The surface this nanobody covers is a largely helical patch of TusC, a sulfurtransferase complex subunit from Halomonadaceae. Two methionines and a tyrosine lie among small hydrophobic side chains, with acidic residues nearby.

Target sequence: MTDVPPYHGDLLVILRHGPHGSSLLREGLDAALVAAAFGRDVSLLFMGEGISALVRDQQVGPLGQKGTAATLQMLEMYDIDRLLVDGEGLAGLGLAPRDLMLPVEVLDSSAMAVQPKVHRLVLTF

Starting binder: QLQLVESGGGLVQAGGSMRLSCAASRNSDFIVVGWHRQAPGKQRELVAKILNGIPSYADSVKGRFTISRDNTKNTVYLQMNSLKVEDTAVYYCAAVRSETRRQYWGQGTQVTVSS

The predicted pose of the binder on its target:
């Protein structure tokens, strides 16, 4: 096939790790924020343990939060509004989109496979 | 040790105006500064921001609110005109420091718009 799908953005950052146990989620979010600050069109794709970063915390007090939850609240300030979630991963955790702290687009397996092709650059964390 | 302190909130009648201030406790270069608000029983929402010197606004406040920055005073302002009861919320200042990429939130200031 010679057709090239239309690009959805400049950068796709794939986030596979949760907020605990490593710095990879923070590093991926930092890369996304830097790119957006320089005017790049950035998408985030949460998969695997990365989906847990979006789970709504039942504790009240977002002002005192540190780490990745506070960073996620900042995404809209950087014009990052394309948040993608692996649908199989979400279902495997027993979660629905309503359980997440931010609005997302839930992707089936075919939409997941397309994402690297519709972004100019892909970084995985 | 950097702190953001909001001021200027209070009670105002619908149709009135109010200016919120957000003072940074030390001189810093910020990638982005902005204002969020949280009405009772609702999630926090972005109201206005300045990203790399370019302001933008939520649709619900466009044309009525103006965000501005005075770098000599390390202060960000939110001028709110034609206030509506729906604007009643706690307003929070937020900023990200360029050098460290650390995120800061203020304690919030209450704005109550009465009809």
């Amino acid at each position: 096939m010679t057709d090239v799908p239309p690009y959805h953005g400049d950068l796709l950052v794939i986030l596979r790790h949760g907020p605990h146990g490593s710095s990879l989620l923070r590093e991926g979010l930092d890369a996304a924020l830097v790119a957006a600050a320089f005017g790049r069109d950035v998408s985030l794709l949460f998969m695997g343990e990365g989906i847990s970063a979006l789970v709504r915390d039942q504790q009240v007090g977002p002002l005192g939060q540190k780490g990745t939850a506070a960073t996620l609240q900042m995404l809209e300030m950087y014009d990052i509004d394309r948040l993608l979630v692996d649908g199989e991963g979400l279902a495997g955790l027993g979660l629905a989109p309503r359980d997440l702290m931010l609005p997302v687009e839930v992707l089936d397996s075919s939409a997941m496979a397309v994402q690297p092709k519709v972004h100019r650059l892909v970084l995985t964390f | 040790q950097l702190q953001l302190v909001e001021s200027g909130g209070g009670l105002v009648q619908a149709g009135g105006s109010m200016r919120l201030s957000c003072a940074a406790s030390r001189n810093s270069d910020f990638i982005v500064v902005g204002w969020h608000r949280q009405a009772p029983g609702k999630q926090r929402e972005l109201v206005a921001k300045i990203l790399n010197g370019i302001p933008s606004y939520a649709d619900s406040v466009k044309g009525r609110f103006t965000i501005s920055r005075d770098n000599t005073k390390n202060t960000v302002y939110l001028q709110m005109n034609s206030l509506k009861v729906e604007d009643t919320a706690v307003y929070y200042c937020a900023a990200v420091r360029s050098e460290t990429r650390r995120q800061y939130w203020g304690q919030g200031t209450q704005v109550t718009v009465s009809s």

All structures and binding outcomes here are computed, not measured. Numbering runs sequentially along each chain, not by an antibody scheme, and residues belong to the binder unless marked as the target's. Each variant is built on the reference, the best design so far, and compared with it.

## Variant 1

Lys49 lies against target Met77 and forms a salt bridge with target Asp79, while Val96 touches target Met74 and Tyr78. Do tyrosine in place of Lys49 and leucine in place of Val96 affect binding?

Prediction: They seem to, and binding weakens sharply. No reliable binding position emerges. Losing the charge pair may matter, but the swaps cannot be judged separately. The starting design remains the reference.

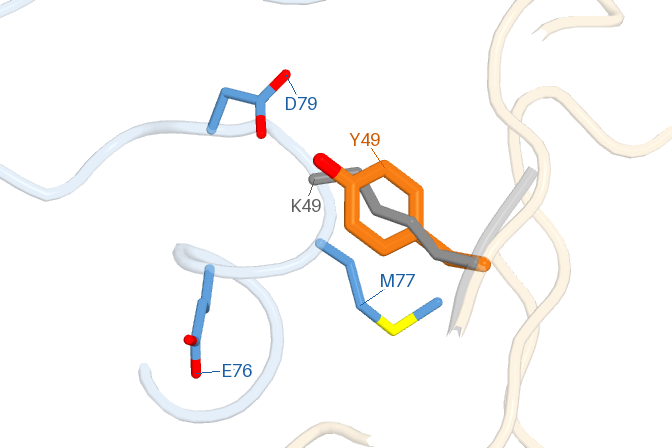
Tyrosine (orange, new) in place of Lys49 (gray, old), overlaid on the reference pose beside target Glu76, Met77 and Asp79 (blue). Throughout, dashed lines are the polar contacts of just the one model drawn; the text follows the consensus of the predictions, so the two can differ.

## Variant 2

In CDR3, Ala94 meets target Met74 and Met77, and Arg101 rests on target Val34. With tryptophan in place of Ala94 and tyrosine in place of Arg101, does the nanobody bind more or less avidly?

Prediction: Far less avidly, it seems. Its placement becomes uncertain, perhaps because tryptophan overfills the space beside the methionines.

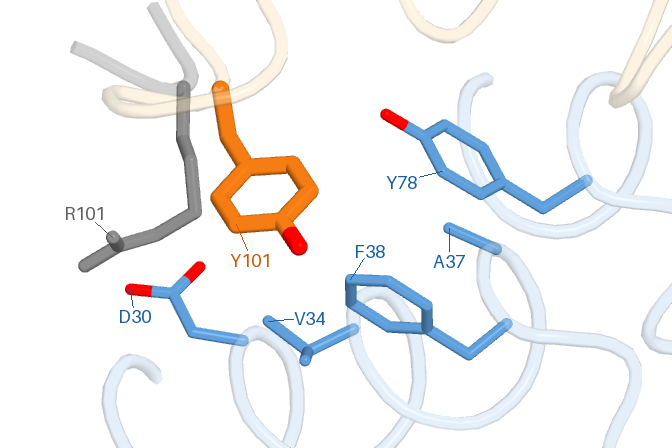
Tyrosine in place of Arg101, near target Asp30, Val34 and Phe38.

## Variant 3

Asn52, in CDR2, hydrogen-bonds to the backbone of target Ala37. What is the expected outcome of alanine in place of Asn52?

Prediction: Probably unchanged binding. Alanine makes no lasting contact, and Gln103 stops resting against target Thr71. The backbone bond appears dispensable, but the swap is not kept.

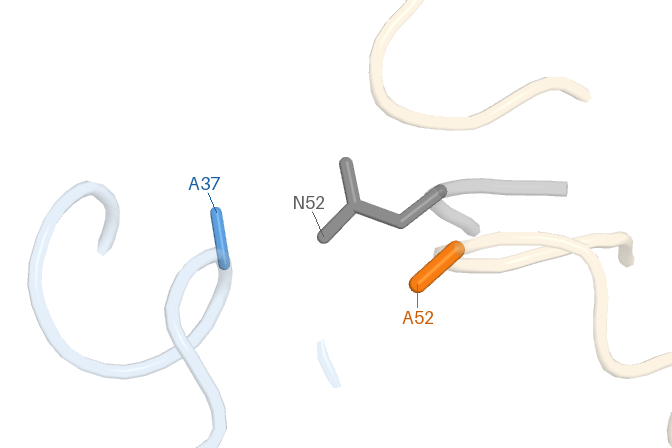
Alanine in place of Asn52, near target Ala37.

## Variant 4

Ile31 grazes target Ala37 and Tyr78, Lys49 pairs with target Asp79, and Val96 meets target Met74 and Tyr78. Should you expect a boost from serine in place of Ile31, asparagine in place of Lys49 and methionine in place of Val96?

Prediction: No, expect a steep decline. No convincing complex forms. Positions 49 and 96 again change together, so either could be responsible, as could the serine.

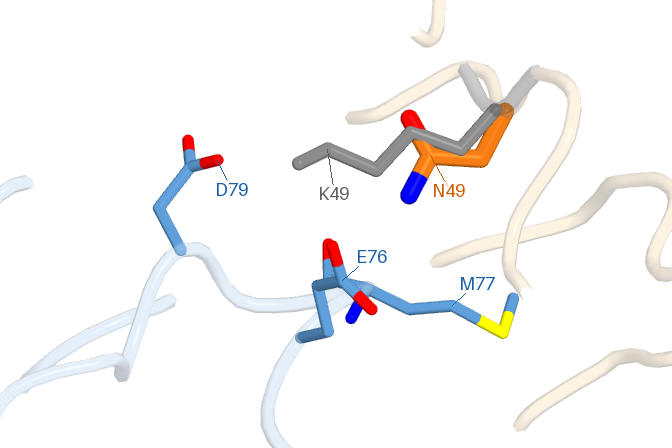
Asparagine in place of Lys49, overlaid on the reference pose near target Met77 and Asp79.

## Variant 5

Val32, in CDR1, nestles against target Met77 and Tyr78. Does methionine in place of Val32 affect binding?

Prediction: It seems to, and binding weakens. The binder has no dependable pose. Both residues are hydrophobic, so length or shape is the likely problem.

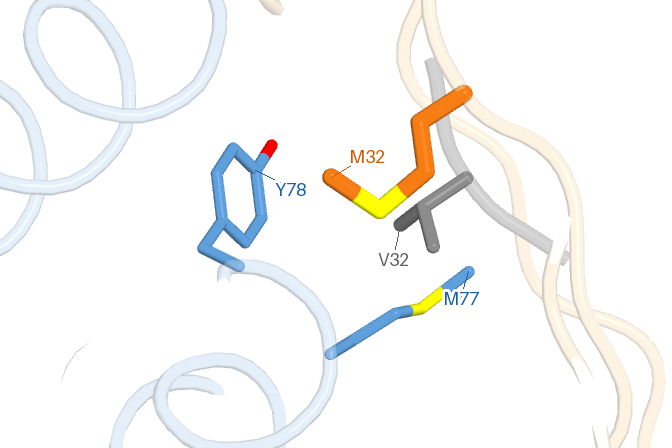
Methionine in place of Val32, near target Met77 and Tyr78.

## Variant 6

Val33 and Gly34 skim target Met77, and Asn52 bonds to target Ala37. With glutamine in place of Val33, arginine in place of Gly34 and aspartate in place of Asn52, is binding more or less avid?

Prediction: Much less avid, it seems. The new contacts are uncertain, though added bulk and polarity beside a hydrophobic methionine may be costly.

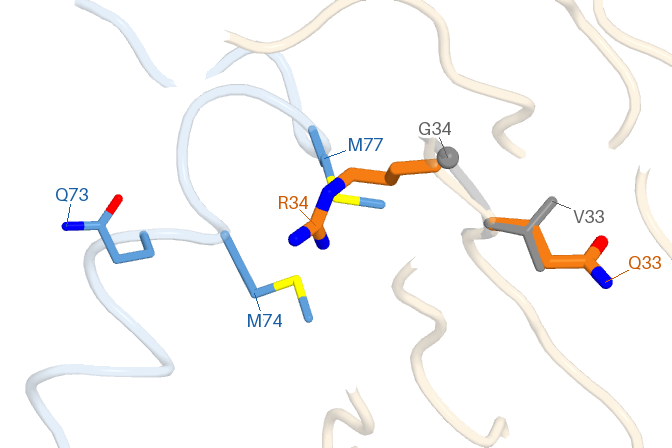
Glutamine and arginine in place of Val33 and Gly34, overlaid on the reference pose near target Met74 and Met77.

## Variant 7

Ile31, in CDR1, only brushes target Ala37 and Tyr78, and Arg102, in CDR3, has no regular partner. What is the expected outcome of glutamine in place of Ile31 and glutamate in place of Arg102?

Prediction: Probably improved binding. Gln31 settles against target Ala37 and hydrogen-bonds to its backbone, while Glu102 makes no stable contact. The new bond is a plausible contributor, but so is the change in charge. Both swaps enter the reference.

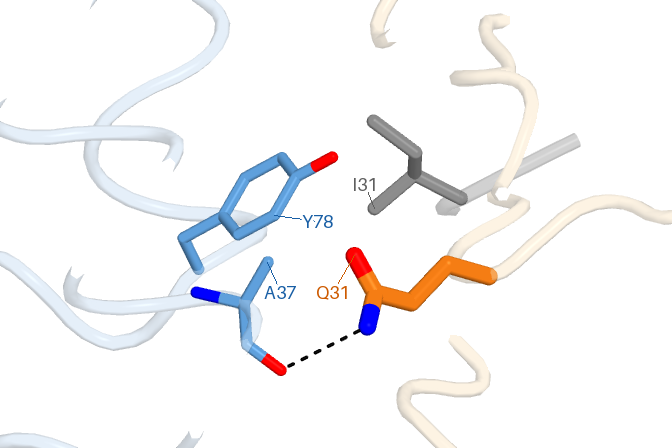
Glutamine in place of Ile31, near target Ala37 and Tyr78.

## Variant 8

Gly34 scarcely reaches target Met77, which Lys49 leans on while pairing with target Asp79. Should you expect a boost from arginine in place of both Gly34 and Lys49?

Prediction: No, expect a decline. Both arginines form salt bridges with target Asp79, and Arg34 bonds to the backbone of target Glu76 and Met77. But the binder shifts: Val32 and His36 leave target Met77, and Leu46 leaves target Glu76. The added polar bonds apparently fail to repay the lost packing.

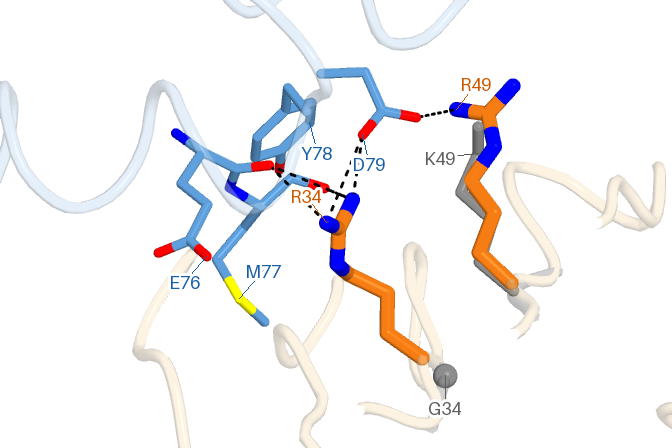
Arginines in place of Gly34 and Lys49 near target Glu76, Met77 and Asp79, with the old binder overlaid on the new pose.

## Variant 9

Gln31 touches target Ala37 and bonds to its backbone. Does phenylalanine in place of Gln31 affect binding?

Prediction: It seems to, and binding improves. The ring lies against target Ala37 and Tyr78. Gln43, Lys49 and Gln103 gain hydrogen bonds, while Val32, Leu51 and Val96 lose some packing. Covering the target's tyrosine may outweigh the lost bond, though these wider changes could also contribute. Phe31 joins the reference.

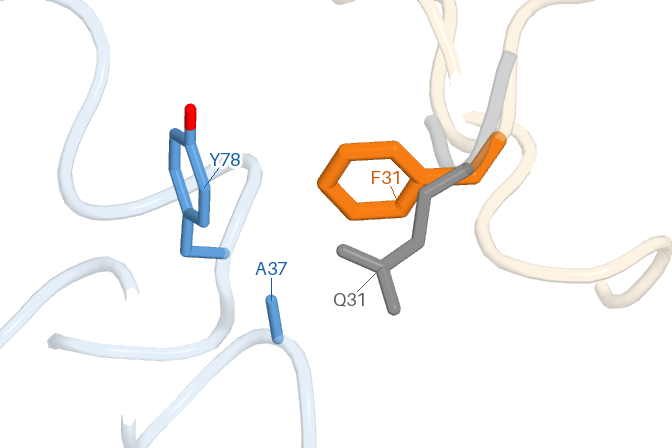
Phenylalanine in place of Gln31, near target Ala37 and Tyr78.

## Variant 10

Gly34 grazes target Met77, and Leu51 now just skims target Met77 and Asp79. With tyrosine in place of Gly34 and asparagine in place of Leu51, does the nanobody bind more or less avidly?

Prediction: Far less avidly, it seems. It finds no settled position. A ring may not fit where glycine sits, or the hydrophobic leucine may be missed.

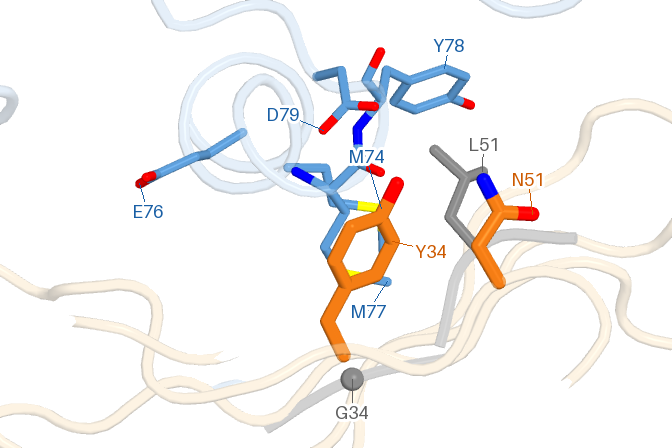
Tyrosine and asparagine in place of Gly34 and Leu51, overlaid on the reference pose near target Met77 and Asp79.

## Variant 11

Val32 touches target Met77, and Ala95 brushes target Met74 and Met77. Gln103 rests on target Met74 and hydrogen-bonds to target Thr71 and Tyr78. What should follow from tryptophan in place of Val32, lysine in place of Ala95 and asparagine in place of Gln103?

Prediction: Probably greatly diminished binding. No trustworthy pose results. Crowding at position 32 would agree with variant 5, but any of the swaps could contribute.

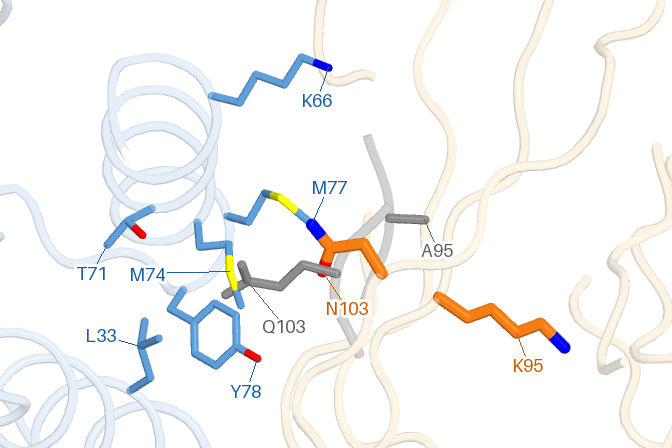
Lysine and asparagine in place of Ala95 and Gln103, near target Thr71, Met74 and Tyr78.

## Variant 12

In this reference, Asn52 has no persistent contact with the target. Should you expect valine in place of Asn52 to boost binding?

Prediction: No, expect a large decline. The binder cannot be placed reliably, and the contacts do not explain why. Since alanine is tolerated in variant 3, valine's branching close to the backbone may distort CDR2.

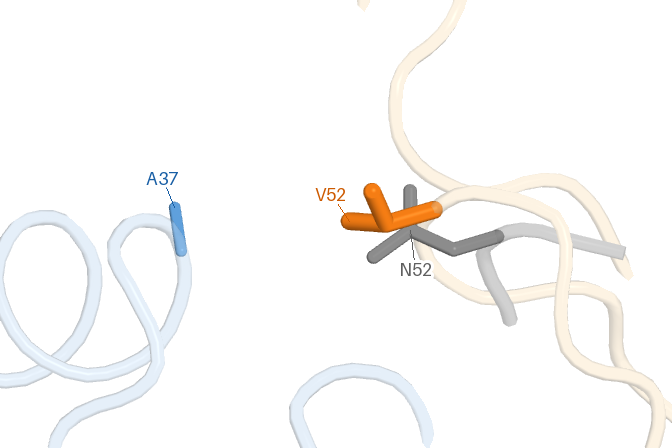
Valine in place of Asn52, near target Ala37.

## Variant 13

Glu102 makes glancing contact with target Lys66. Does glutamine in place of Glu102 affect binding?

Prediction: It doesn't appear to. Gln102 has no steady partner, and the negative charge seems to add little. The reference keeps glutamate.

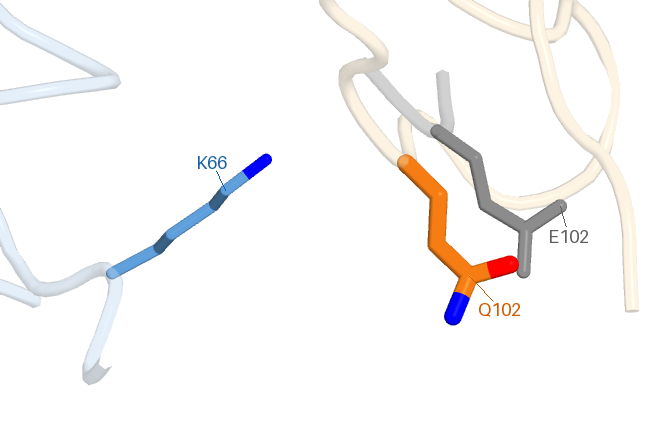
Glutamine in place of Glu102, near target Lys66.

## Variant 14

Val33, in CDR1, hardly reaches target Met77. With leucine in place of Val33, is binding more or less avid?

Prediction: Less avid, it seems. Leucine's contact is just as faint, and Gln103 loses its hydrogen bond to target Tyr78. The larger side chain may act indirectly, by nudging neighbouring loops.

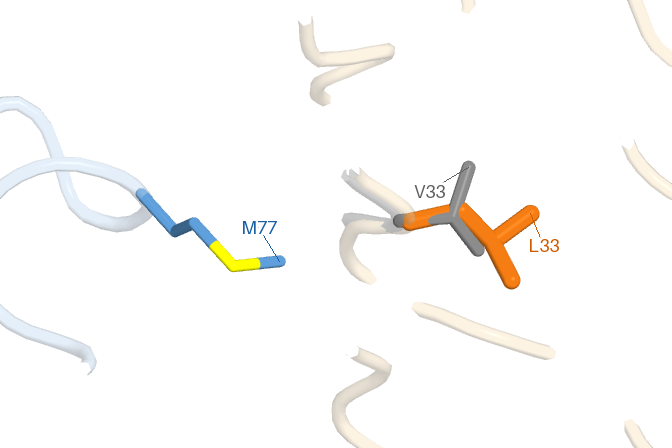
Leucine in place of Val33, near target Met77.

## Variant 15

Ala94 sits against target Met77, Gly34 grazes it, and Tyr104 brushes target Met74. What is the expected outcome of leucine in place of Gly34, methionine in place of Ala94 and valine in place of Tyr104?

Prediction: Probably much weaker binding. The complex is poorly defined. Enlarging two small residues may take away the room that target Met77 occupies.

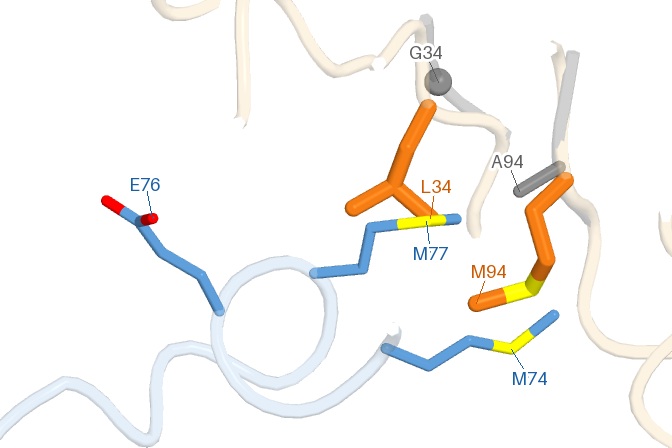
Leucine and methionine in place of Gly34 and Ala94, overlaid on the reference pose near target Met74 and Met77.

## Variant 16

Phe31 covers target Ala37 and Tyr78. Should you expect leucine in place of Phe31 to boost binding?

Prediction: No, expect a decline. Leucine touches the same pair, and Val32, Leu51 and Asn52 regain earlier contacts, but Lys49 and Gln103 each lose a hydrogen bond. Hydrophobicity alone seems insufficient at position 31.

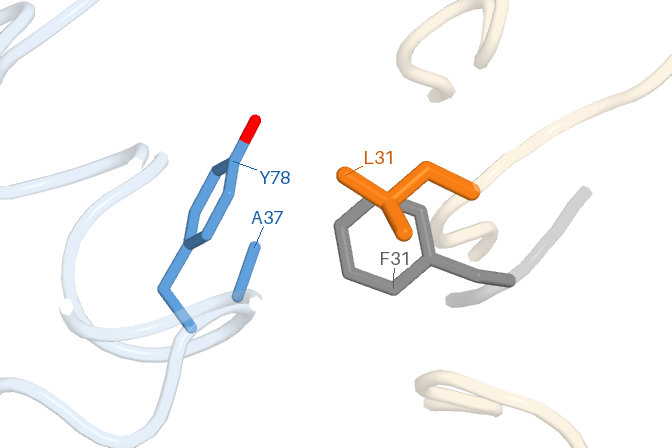
Leucine in place of Phe31, near target Ala37 and Tyr78.

## Variant 17

Phe31 lies on target Ala37 and Tyr78, and Ile54, in CDR2, has no stable contact. Gln103 touches target Met74 and bonds to target Thr71 and Tyr78. Do glutamate in place of Phe31, threonine in place of Ile54 and leucine in place of Gln103 affect binding?

Prediction: They seem to, and binding improves. Glu31 keeps both contacts and hydrogen-bonds to target Tyr78, Leu103 rests on target Met74, and Thr54 stays unengaged. The binder shifts, bringing Val32 and Leu51 onto target Tyr78 and restoring Asn52's bond, while framework residues His36 and Gln43 lose contacts. Glutamate may satisfy the tyrosine's hydroxyl while leucine suits the methionine, but no swap is tested alone. All three are carried forward.

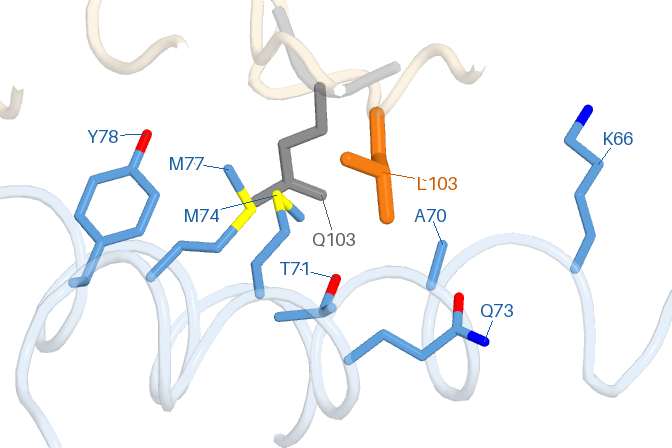
Leucine in place of Gln103, near target Thr71, Met74 and Tyr78.

## Variant 18

Ser28, in CDR1, makes no consistent contact. With alanine in place of Ser28, does the nanobody bind more or less avidly?

Prediction: Apparently neither, as binding looks unchanged. Alanine also stays clear of the target, which probably explains the result. Serine remains.

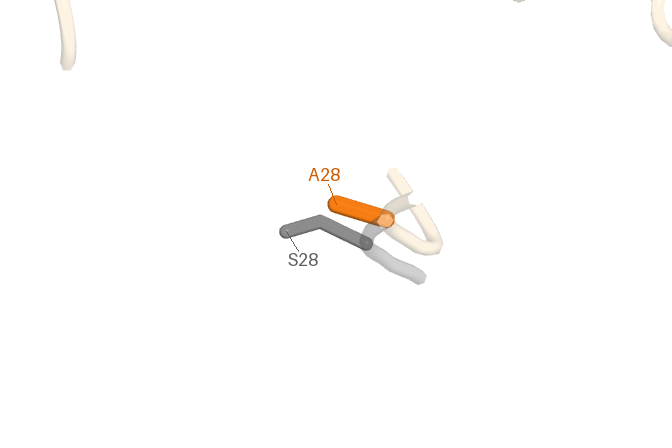
Alanine in place of Ser28, with no target residue close enough to draw.

## Variant 19

Asn52 again bonds to the backbone of target Ala37. What is the expected outcome of glutamine in place of Asn52?

Prediction: Probably unchanged binding. Glutamine touches target Ala37 without the bond, and Arg101 loses its packing against target Val34. The bond again looks optional, and the reference stands.

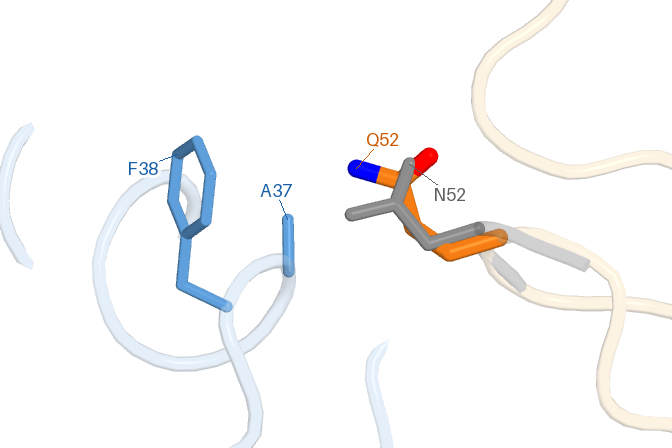
Glutamine in place of Asn52, near target Ala37 and Phe38.

## What the target wants

The best design is variant 17, predicted to bind far better than the start, with moderate confidence in its modelled interface. It carries Glu31, Thr54, Glu102 and Leu103.

Final binder: QLQLVESGGGLVQAGGSMRLSCAASRNSDFEVVGWHRQAPGKQRELVAKILNGTPSYADSVKGRFTISRDNTKNTVYLQMNSLKVEDTAVYYCAAVRSETRELYWGQGTQVTVSS

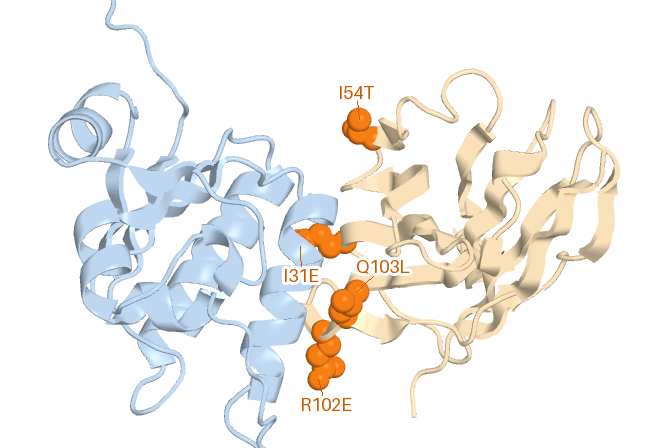
The final complex, with the target pale blue, the binder pale orange and side chains that differ from the start as orange spheres.

The predictions favor a close, mostly hydrophobic fit around target Met74, Met77 and Tyr78, supplied by Val32, His36, Leu46, Leu51, Ala94, Val96 and Leu103. Long, positively charged side chains flank this core: Lys49 pairs with target Asp79, and Arg101 with target Asp30.

At position 31 they favor a side chain that engages target Ala37 and Tyr78. Phenylalanine outperforms glutamine and leucine there, and glutamate serves well alongside its companion swaps. Position 52 accepts asparagine, alanine or glutamine, and positions 28 and 102 tolerate the mild changes tried.

The predictions argue against valine at position 52 and larger residues at 32 or 33. Enlarging Gly34 or Ala94 and replacing Lys49 or Val96 also look risky, although that evidence comes only from combined swaps. Avoid adding polar bonds at the expense of the fit around target Met77.